The binder, a nanobody, covers a mostly helical patch on an HD/PDEase domain-containing protein from Vibrio. One stretch of helix presents a tyrosine, a phenylalanine and an arginine, with a glutamine in the loop just beyond, and another adds an alanine and two glutamates.

Target sequence: MNNELEIKLESIAAQSMKKSDPSHDMMHVNRVVKNCKYLSRFYQNVDMDVLITAAYLHDVISYPKNSDENKDASRHAAEYASQLIREIPDFQEEKVNQLKHVIQAHSYSSQIEAMSIEAQILQDADRLDALGAIGIARCFIVGGKFASSISHPSEPNPTVHQRPLDDKNYIVDHFYKKLLKLEQKLNTEAAKEIARARVLFMQDFLTHLYEEMAI

Starting nanobody: QVQLQESGGGLVQAGSSLRLACAATGSTFSRYIMGWYRQAPGKQRGMVAIISEYGMTNYADSVKGRFTISRDNAKNTVYLQMNSLKPEDTATYYCHADRDGYGSGGAGFEDYWGQGTQVTVSS

Predicted starting complex, target first:
């Protein structure tokens, strides 16, 4: 990946991003690109042009978390990215279908199996941004936008009596419904090692949170 | 800032073993990807082995199964155990530290290199 291509991709992504979704900004995109670069070092024959292009363009189409269109976001992002990349003569036409697959498969909700190492790395890189300290921060930002409460009022820890999870109303419940399960769904061992450390931090955060709630 | 010091190089016969060590001083060793690179005369410096802060490893194909990288974060040291040495392993071996993929607080976030240690394998 040459620096001129990367600068252009960053600029295209920044111009294309919706600004109304605080969980999907250029800071997120840049963290995902860094994760992709990190993970790629531990695997052979990674096509860095495909991987890093997909990483910059994976969120060019995004919808609010509670919208009906959100389940189609990754497919629409892949189609739009293929249009944007046509204006970059340095990107090889034969790689466009691979690029589209990588972008389509990246999202947890897409239900598309990651068929290439690039798709596996991007999917892992994106999921890692939902974990650790940054994952906690992003989770509460989104919860605040939807007026969710920090936790259930009388049973903050949902695991004590195995109450049903409600992550629309209780931000803590989202940890148990989705975030703490992401480690098990990662593709690459390099990502699983990072995720284990990040999940341990999140569990420690929850322990301190419960102590401060006097439960 | 990190300073790296290699040791353990020397002249050995083919089939022998050597263990290289790289001692790091300075800031948080445990947050770096550590690695060994080598450069033979007339060739470009190439990756031999890397180890992440979490213990994930990658090796050059030419050394897989013969070389093992390890790290001891308590001693701020990275090791390269080199077994079944061949004449083509002859090179200057360099220790390397970097934080690729991690955010830095400034534009001057740099990777760090040791001075190198010579390994010579005679037939």
């Amino acid at each position: 990946m040459n620096n001129e291509l990367e600068i252009k991709l960053e600029s295209i992504a920044a111009q294309s991003m919706k600004k109304s979704d605080p969980s999907h900004d250029m800071m997120h995109v840049n963290r995902v690109v860094k994760n992709c670069k990190y993970l790629s070092r531990f695997y052979q024959n990674v096509d860095m042009d495909v991987l890093i292009t997909a990483a910059y363009l994976h969120d060019v189409i995004s919808y609010p978390k509670n919208s009906d269109e959100n389940k189609d976001a990754s497919r629409h992002a892949a189609e739009y990215a293929s249009q944007l990349i046509r204006e970059i003569p340095d990107f090889q036409e034969e790689k466009v279908n691979q690029l589209k697959h990588v972008i389509q498969a990246h999202s947890y909700s897409s239900q598309i199996e990651a068929m290439s190492i690039e798709a596996q790395i991007l999917q892992d890189a994106d999921r890692l941004d939902a974990l650790g300290a940054i994952g906690i921060a992003r989770c509460f930002i989104v919860g605040g936008k939807f007026a969710s409460s920090i936790s259930h009022p009388s049973e903050p820890n949902p695991t004590v009596h195995q109450r049903p999870l409600d992550d629309k109303n209780y931000i803590v419940d989202h940890f148990y419904k989705k975030l703490l399960k992401l480690e098990q769904k990662l593709n690459t061992e390099a990502a699983k090692e990072i995720a284990r450390a990040r999940v341990l931090f999140m569990q420690d955060f929850l322990t301190h949170l419960y102590e401060e709630m006097a439960i | 800032q990190v300073q790296l010091q290699e040791s353990g190089g020397g002249l050995v016969q083919a089939g022998s073993s050597l263990r290289l060590a790289c001692a790091a001083t300075g800031s948080t060793f445990s947050r770096y990807i550590m690695g060994w690179y080598r450069q033979a005369p007339g060739k470009q410096r190439g990756m031999v082995a890397i180890i992440s802060e979490y213990g994930m490893t990658n090796y050059a194909d030419s050394v897989k199964g013969r070389f093992t990288i390890s790290r001891d974060n308590a001693k701020n040291t990275v090791y390269l155990q080199m077994n079944s040495l061949k004449p083509e392993d002859t090179a200057t071996y360099y220790c390397h530290a970097d934080r690729d993929g991690y955010g830095s607080g400034g534009a001057g976030f740099e990777d760090y290199w040791g001075q190198g240690t010579q390994v010579t394998v005679s037939s």

Numbering is sequential along each chain and follows no antibody scheme. All structures and changes in binding here come from computation, not measurement. Each round makes swaps in the baseline, the best design so far.

## Round 1: E53V and T57G

The CDR2 swaps E53V and T57G are predicted to be damaging. Binder Glu53 hydrogen-bonds to target Tyr38 and lies against it, whereas valine only grazes it. Gly57 gives up a faint contact with target Phe42. Nearby, the binder gains hydrogen bonds to target Glu193 but loses one to Gln44 and some packing on Phe42, so the cost may be spread along the loop.

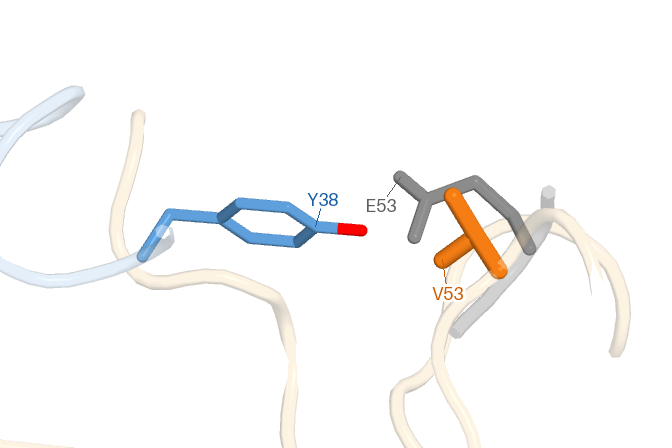
E53V beside target Tyr38, with the old side chain gray, the new one orange and the target blue. Only one of the repeated predictions is pictured each time, with dashes for its possible hydrogen bonds; a bond that most other predictions lack is treated as absent in the text.

## Round 2: I33H and E53F

Together, I33H and E53F are predicted to be severely damaging. In the baseline, binder Ile33 rests on target Tyr38 and Arg41, and Glu53 bonds to that same tyrosine. The variant cannot be placed reliably, perhaps because two new rings crowd one spot.

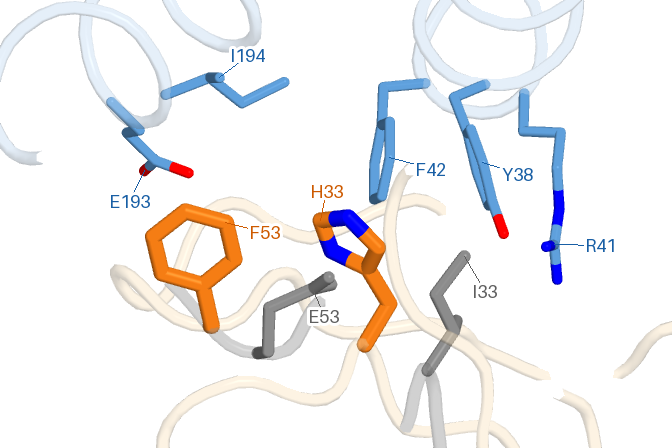
I33H and E53F with target Tyr38, Arg41, Phe42 and Glu193.

## Round 3: I33L and N58I

The prediction for I33L with N58I is heavy damage. Binder Asn58 hydrogen-bonds to the target's Gln44 and Arg41 backbone while leaning on Phe42. An isoleucine side chain cannot make those bonds, though with no dependable structure the reshaping at position 33 may matter too.

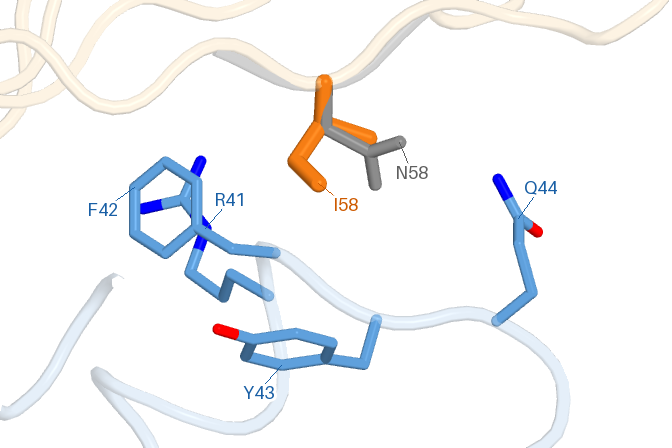
N58I laid onto the earlier pose, near target Arg41, Phe42 and Gln44.

## Round 4: N58W and D100F

Pairing N58W with D100F is predicted to be very damaging. Tryptophan replaces the binder's small bonding amide with a bulky ring, while its Asp100 had only brushed target Tyr38 and Arg41. Position 58 is the likelier cause, but no trustworthy pose emerges to confirm it.

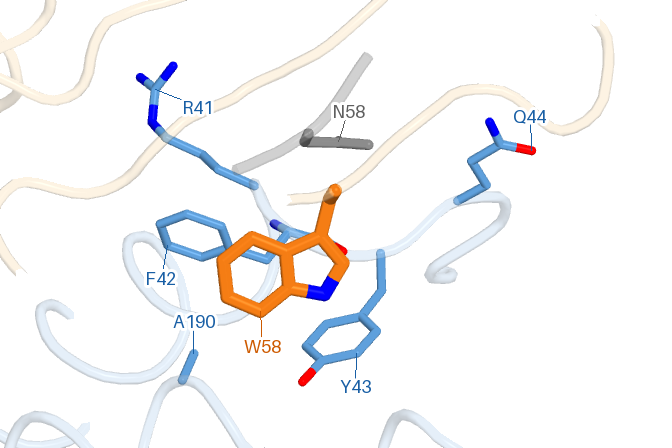
N58W among target Arg41, Phe42, Gln44 and Ala190.

## Round 5: I33V and Y54G

I33V and Y54G are predicted to be advantageous, and both enter the baseline. In CDR1, binder Val33 keeps target Tyr38 and Arg41 and adds Phe42. Gly54 surrenders the tyrosine's packing on target Glu193, Ile194 and Ala197. Binder Ser52 gains a hydrogen bond to Glu193, while Glu53 loses its bond to Tyr38. Smaller side chains may let the loops settle better, though neither swap is tested alone.

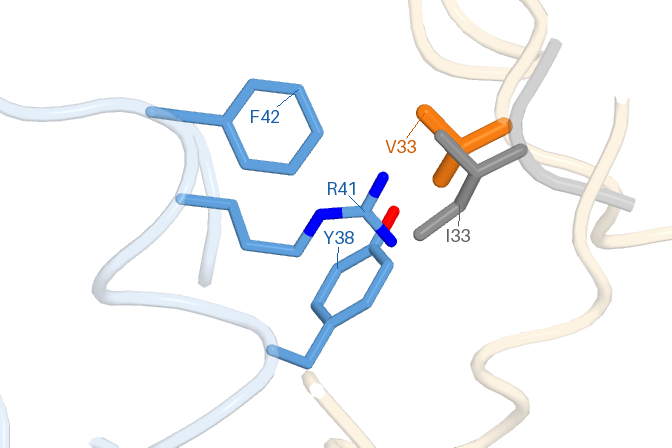
I33V against target Tyr38, Arg41 and Phe42.

## Round 6: G103Y and S104E

In CDR3, G103Y plus S104E is predicted to be damaging. Binder position 103 has no lasting contact before or after, and 104 goes from skimming target Lys34 and Lys37 to skimming only Lys34. Such faint contacts do not explain the loss.

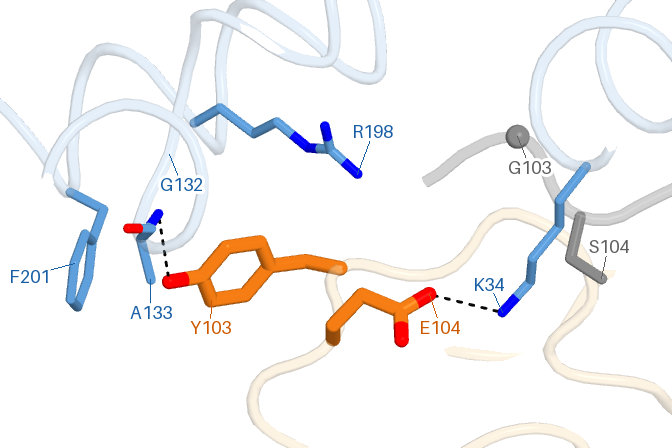
S104E and G103Y, with the old binder laid onto the new pose and target residues including Lys34, Arg198 and Phe201.

## Round 7: V33E and G54N

Severe damage is predicted for V33E with G54N. No reliable complex results, but glutamate would put a charge where binder Val33 meets the rings of target Tyr38 and Phe42, a plausible penalty even with Arg41 nearby. Asparagine would also add bulk beside target Glu193.

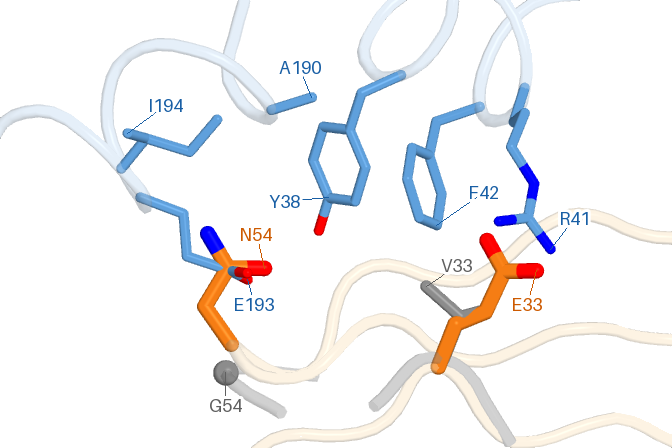
V33E and G54N laid onto the earlier pose, with target Tyr38, Arg41, Phe42 and Glu193.

## Round 8: S104Y and G105P

S104Y and G105P are predicted to be tolerated, without a gain, so the baseline stands. Binder Tyr104 trades serine's glancing contacts for others with target Lys37, Ser40 and Met48, and position 105 still has no steady partner. Binder Asn58 adds packing on target Arg41, to no evident benefit.

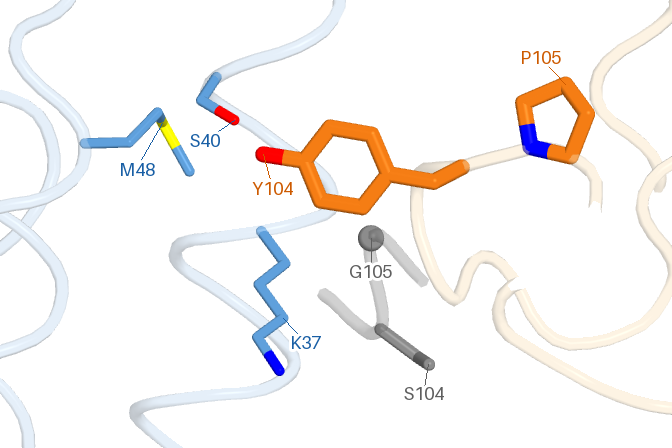
S104Y and G105P near target Lys37, Ser40 and Met48, with the old binder laid onto the new pose.

## Round 9: M56L and D100Y

Combining M56L with D100Y is predicted to be advantageous, and both swaps are carried forward. Binder Leu56 covers target Phe42, Glu189 and Ala190 just as methionine did. Position 100 exchanges packing on target Tyr38 for a hydrogen bond to Asn35, and binder Val33 loses its packing on Arg41. The less flexible leucine, the new bond or both could account for the gain.

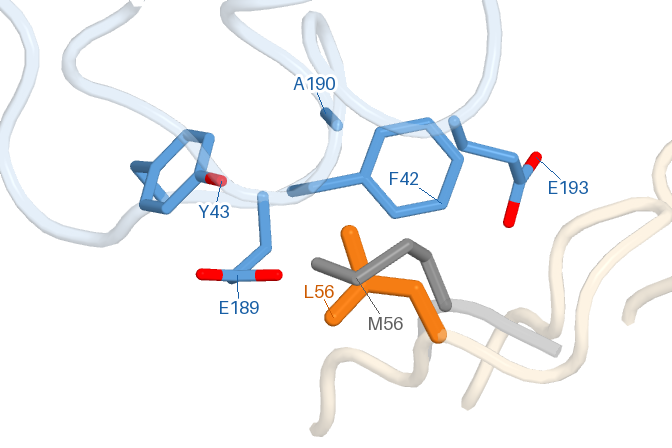
M56L beside target Phe42, Glu189 and Ala190.

## Round 10: G54Y and Y102K

G54Y with Y102K comes out as damaging in the prediction. Binder Gly54 now makes a backbone hydrogen bond to target Glu193, which tyrosine replaces with packing. Lys102 loses the hold that binder Tyr102 had on target Lys34 and Tyr38, possibly through repulsion between the lysines. New packing of binder Leu56 on Glu193 does not compensate.

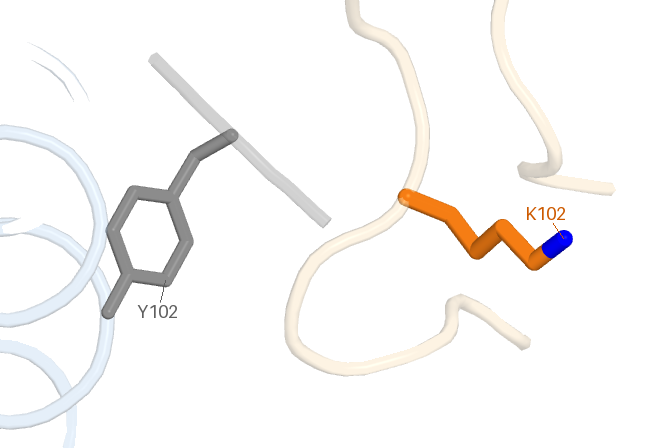
Y102K, with the old binder laid onto the new pose and no target residue close enough to draw.

## Round 11: V33I and N58V

The swaps V33I and N58V are predicted to be strongly damaging. Binder Ile33 keeps target Tyr38 but loses Phe42. Val58 still sits on Phe42, yet the hydrogen bonds to target Arg41 and Gln44 are gone, suggesting that packing alone is insufficient here.

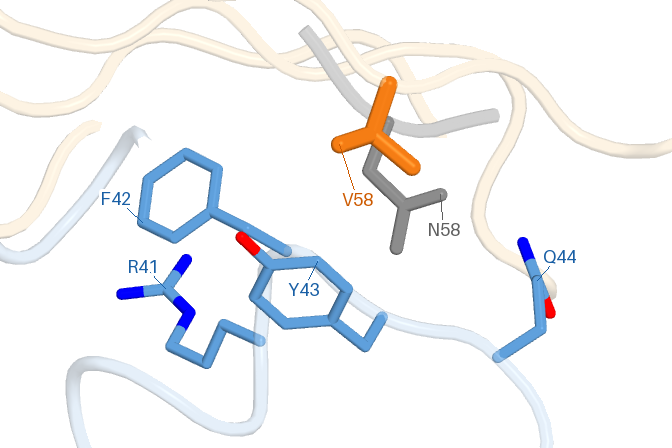
N58V facing target Arg41, Phe42 and Gln44.

## Round 12: V33Q and S104W

Introducing V33Q and S104W is predicted to do major damage. Binder Gln33 retains target Tyr38 and Phe42 and adds a hydrogen bond to Arg41, while position 104 has no stable contact either way. The binder shifts, however, so the added bond may come at the expense of the overall fit.

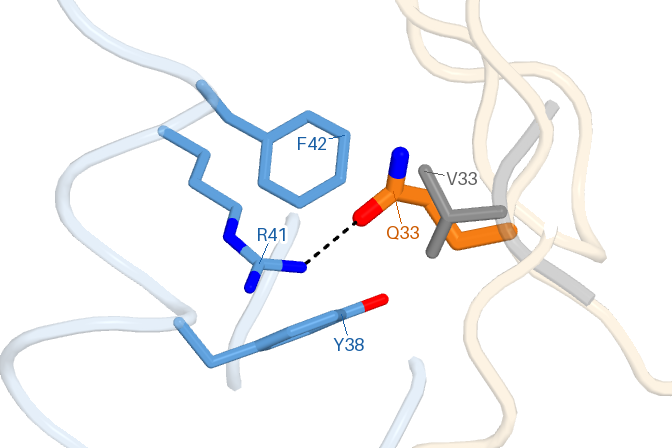
V33Q with target Tyr38, Arg41 and Phe42.

## Round 13: S52T and Y59N

S52T alongside Y59N is predicted to be damaging. Binder Thr52 keeps serine's packing on target Phe42 and its bond to Glu193, and now also presses against that glutamate. Position 59 keeps its backbone bond to target Gln44. With these contacts intact, the cause is unclear.

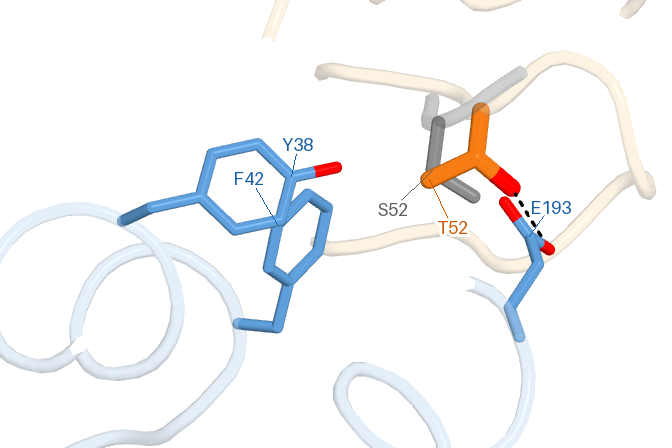
S52T near target Tyr38, Phe42 and Glu193.

## Round 14: R31L and E53P

An advantage is predicted for R31L with E53P, and both join the baseline. Binder position 31 makes no steady contact in either form. Glu53 only grazed target Glu193, and Pro53 lightly touches both it and Tyr38. These contacts explain little, although proline might stiffen CDR2 or relieve repulsion between the glutamates.

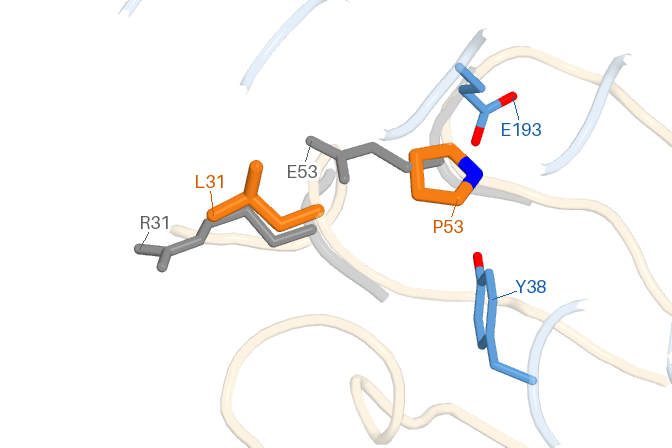
E53P and R31L with target Tyr38 and Glu193.

## Round 15: V33I and L56F

V33I and L56F are predicted to be highly damaging. Binder Ile33 trades target Phe42 for Arg41, while Phe56 keeps leucine's contacts and adds target Tyr43. Two larger side chains may fit poorly around Phe42 despite the extra reach.

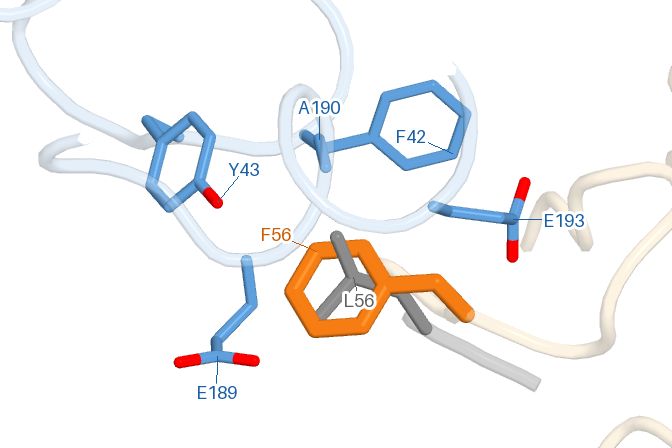
L56F beside target Phe42, Tyr43, Glu189 and Ala190.

## Round 16: N58L and D98P

For N58L with D98P, the predicted effect is severely damaging. The swaps remove the binder amide that bonds to target Arg41 and Gln44, and the carboxylate that forms a salt bridge with Arg41. Either loss could explain why no convincing pose is found.

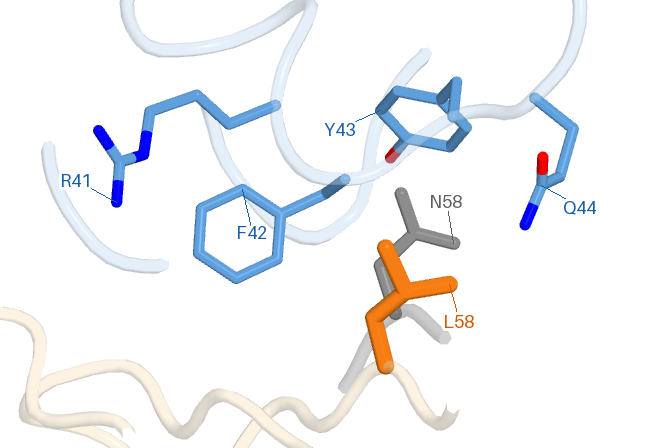
N58L near target Arg41, Phe42 and Gln44.

## Round 17: L56I and S104Y

L56I plus S104Y is predicted to be tolerated, about level with the baseline, and is not kept. Binder Ile56 preserves leucine's contacts and adds target Glu193. Tyr104 loses the backbone hydrogen bond that Ser104 makes to target Lys34 in this baseline. The effects may be small or may cancel.

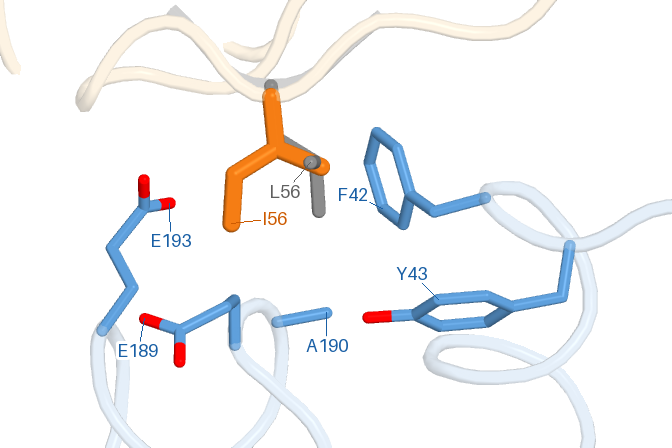
L56I among target Phe42, Glu189, Ala190 and Glu193.

## The resulting design and what the target favors

The best design is the baseline from round 14. It carries R31L, I33V, E53P, Y54G, M56L and D100Y, and is predicted to bind far better than the start.

Final nanobody: QVQLQESGGGLVQAGSSLRLACAATGSTFSLYVMGWYRQAPGKQRGMVAIISPGGLTNYADSVKGRFTISRDNAKNTVYLQMNSLKPEDTATYYCHADRYGYGSGGAGFEDYWGQGTQVTVSS

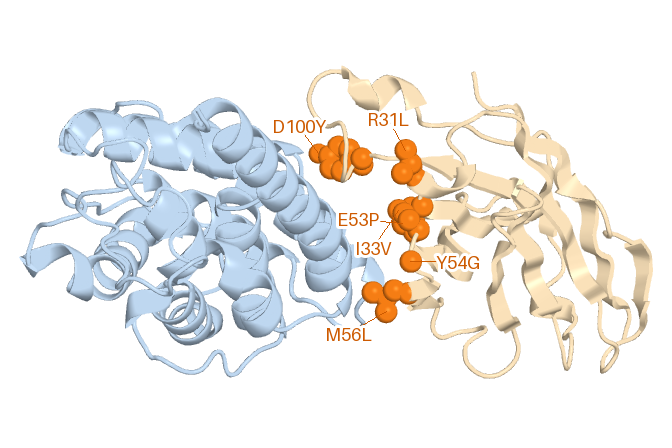
The final complex, with the target pale blue, the binder pale orange and side chains that differ from the start as orange spheres.

The predictions favor modest aliphatic side chains around target Phe42. Binder Val33 spans it and Tyr38, Ile50 spans it and Arg41, and Leu56 links it to Glu189 and Ala190. Isoleucine also appears acceptable at 56.

Polar contacts surround this core. Binder Asn58 bonds to the target's Arg41 backbone and Gln44, and binder Asp98 pairs with Arg41. Target Gln44 also meets the binder's Tyr59 backbone and framework Lys64, while target Glu193 accepts bonds from Ser52 and the Gly54 backbone, where small residues seem preferable. Binder Leu31, Pro53 and Tyr100 belong to favorable pairs, but their own contributions are unknown.

Because every swap comes with a partner, the clearest warnings are the repeated ones. Every variant that replaces Asn58 with a hydrophobic residue, or Val33 with something larger or polar, is predicted to bind much worse. The predictions favor keeping that amide and that valine, and avoiding added bulk around the target's two aromatic rings.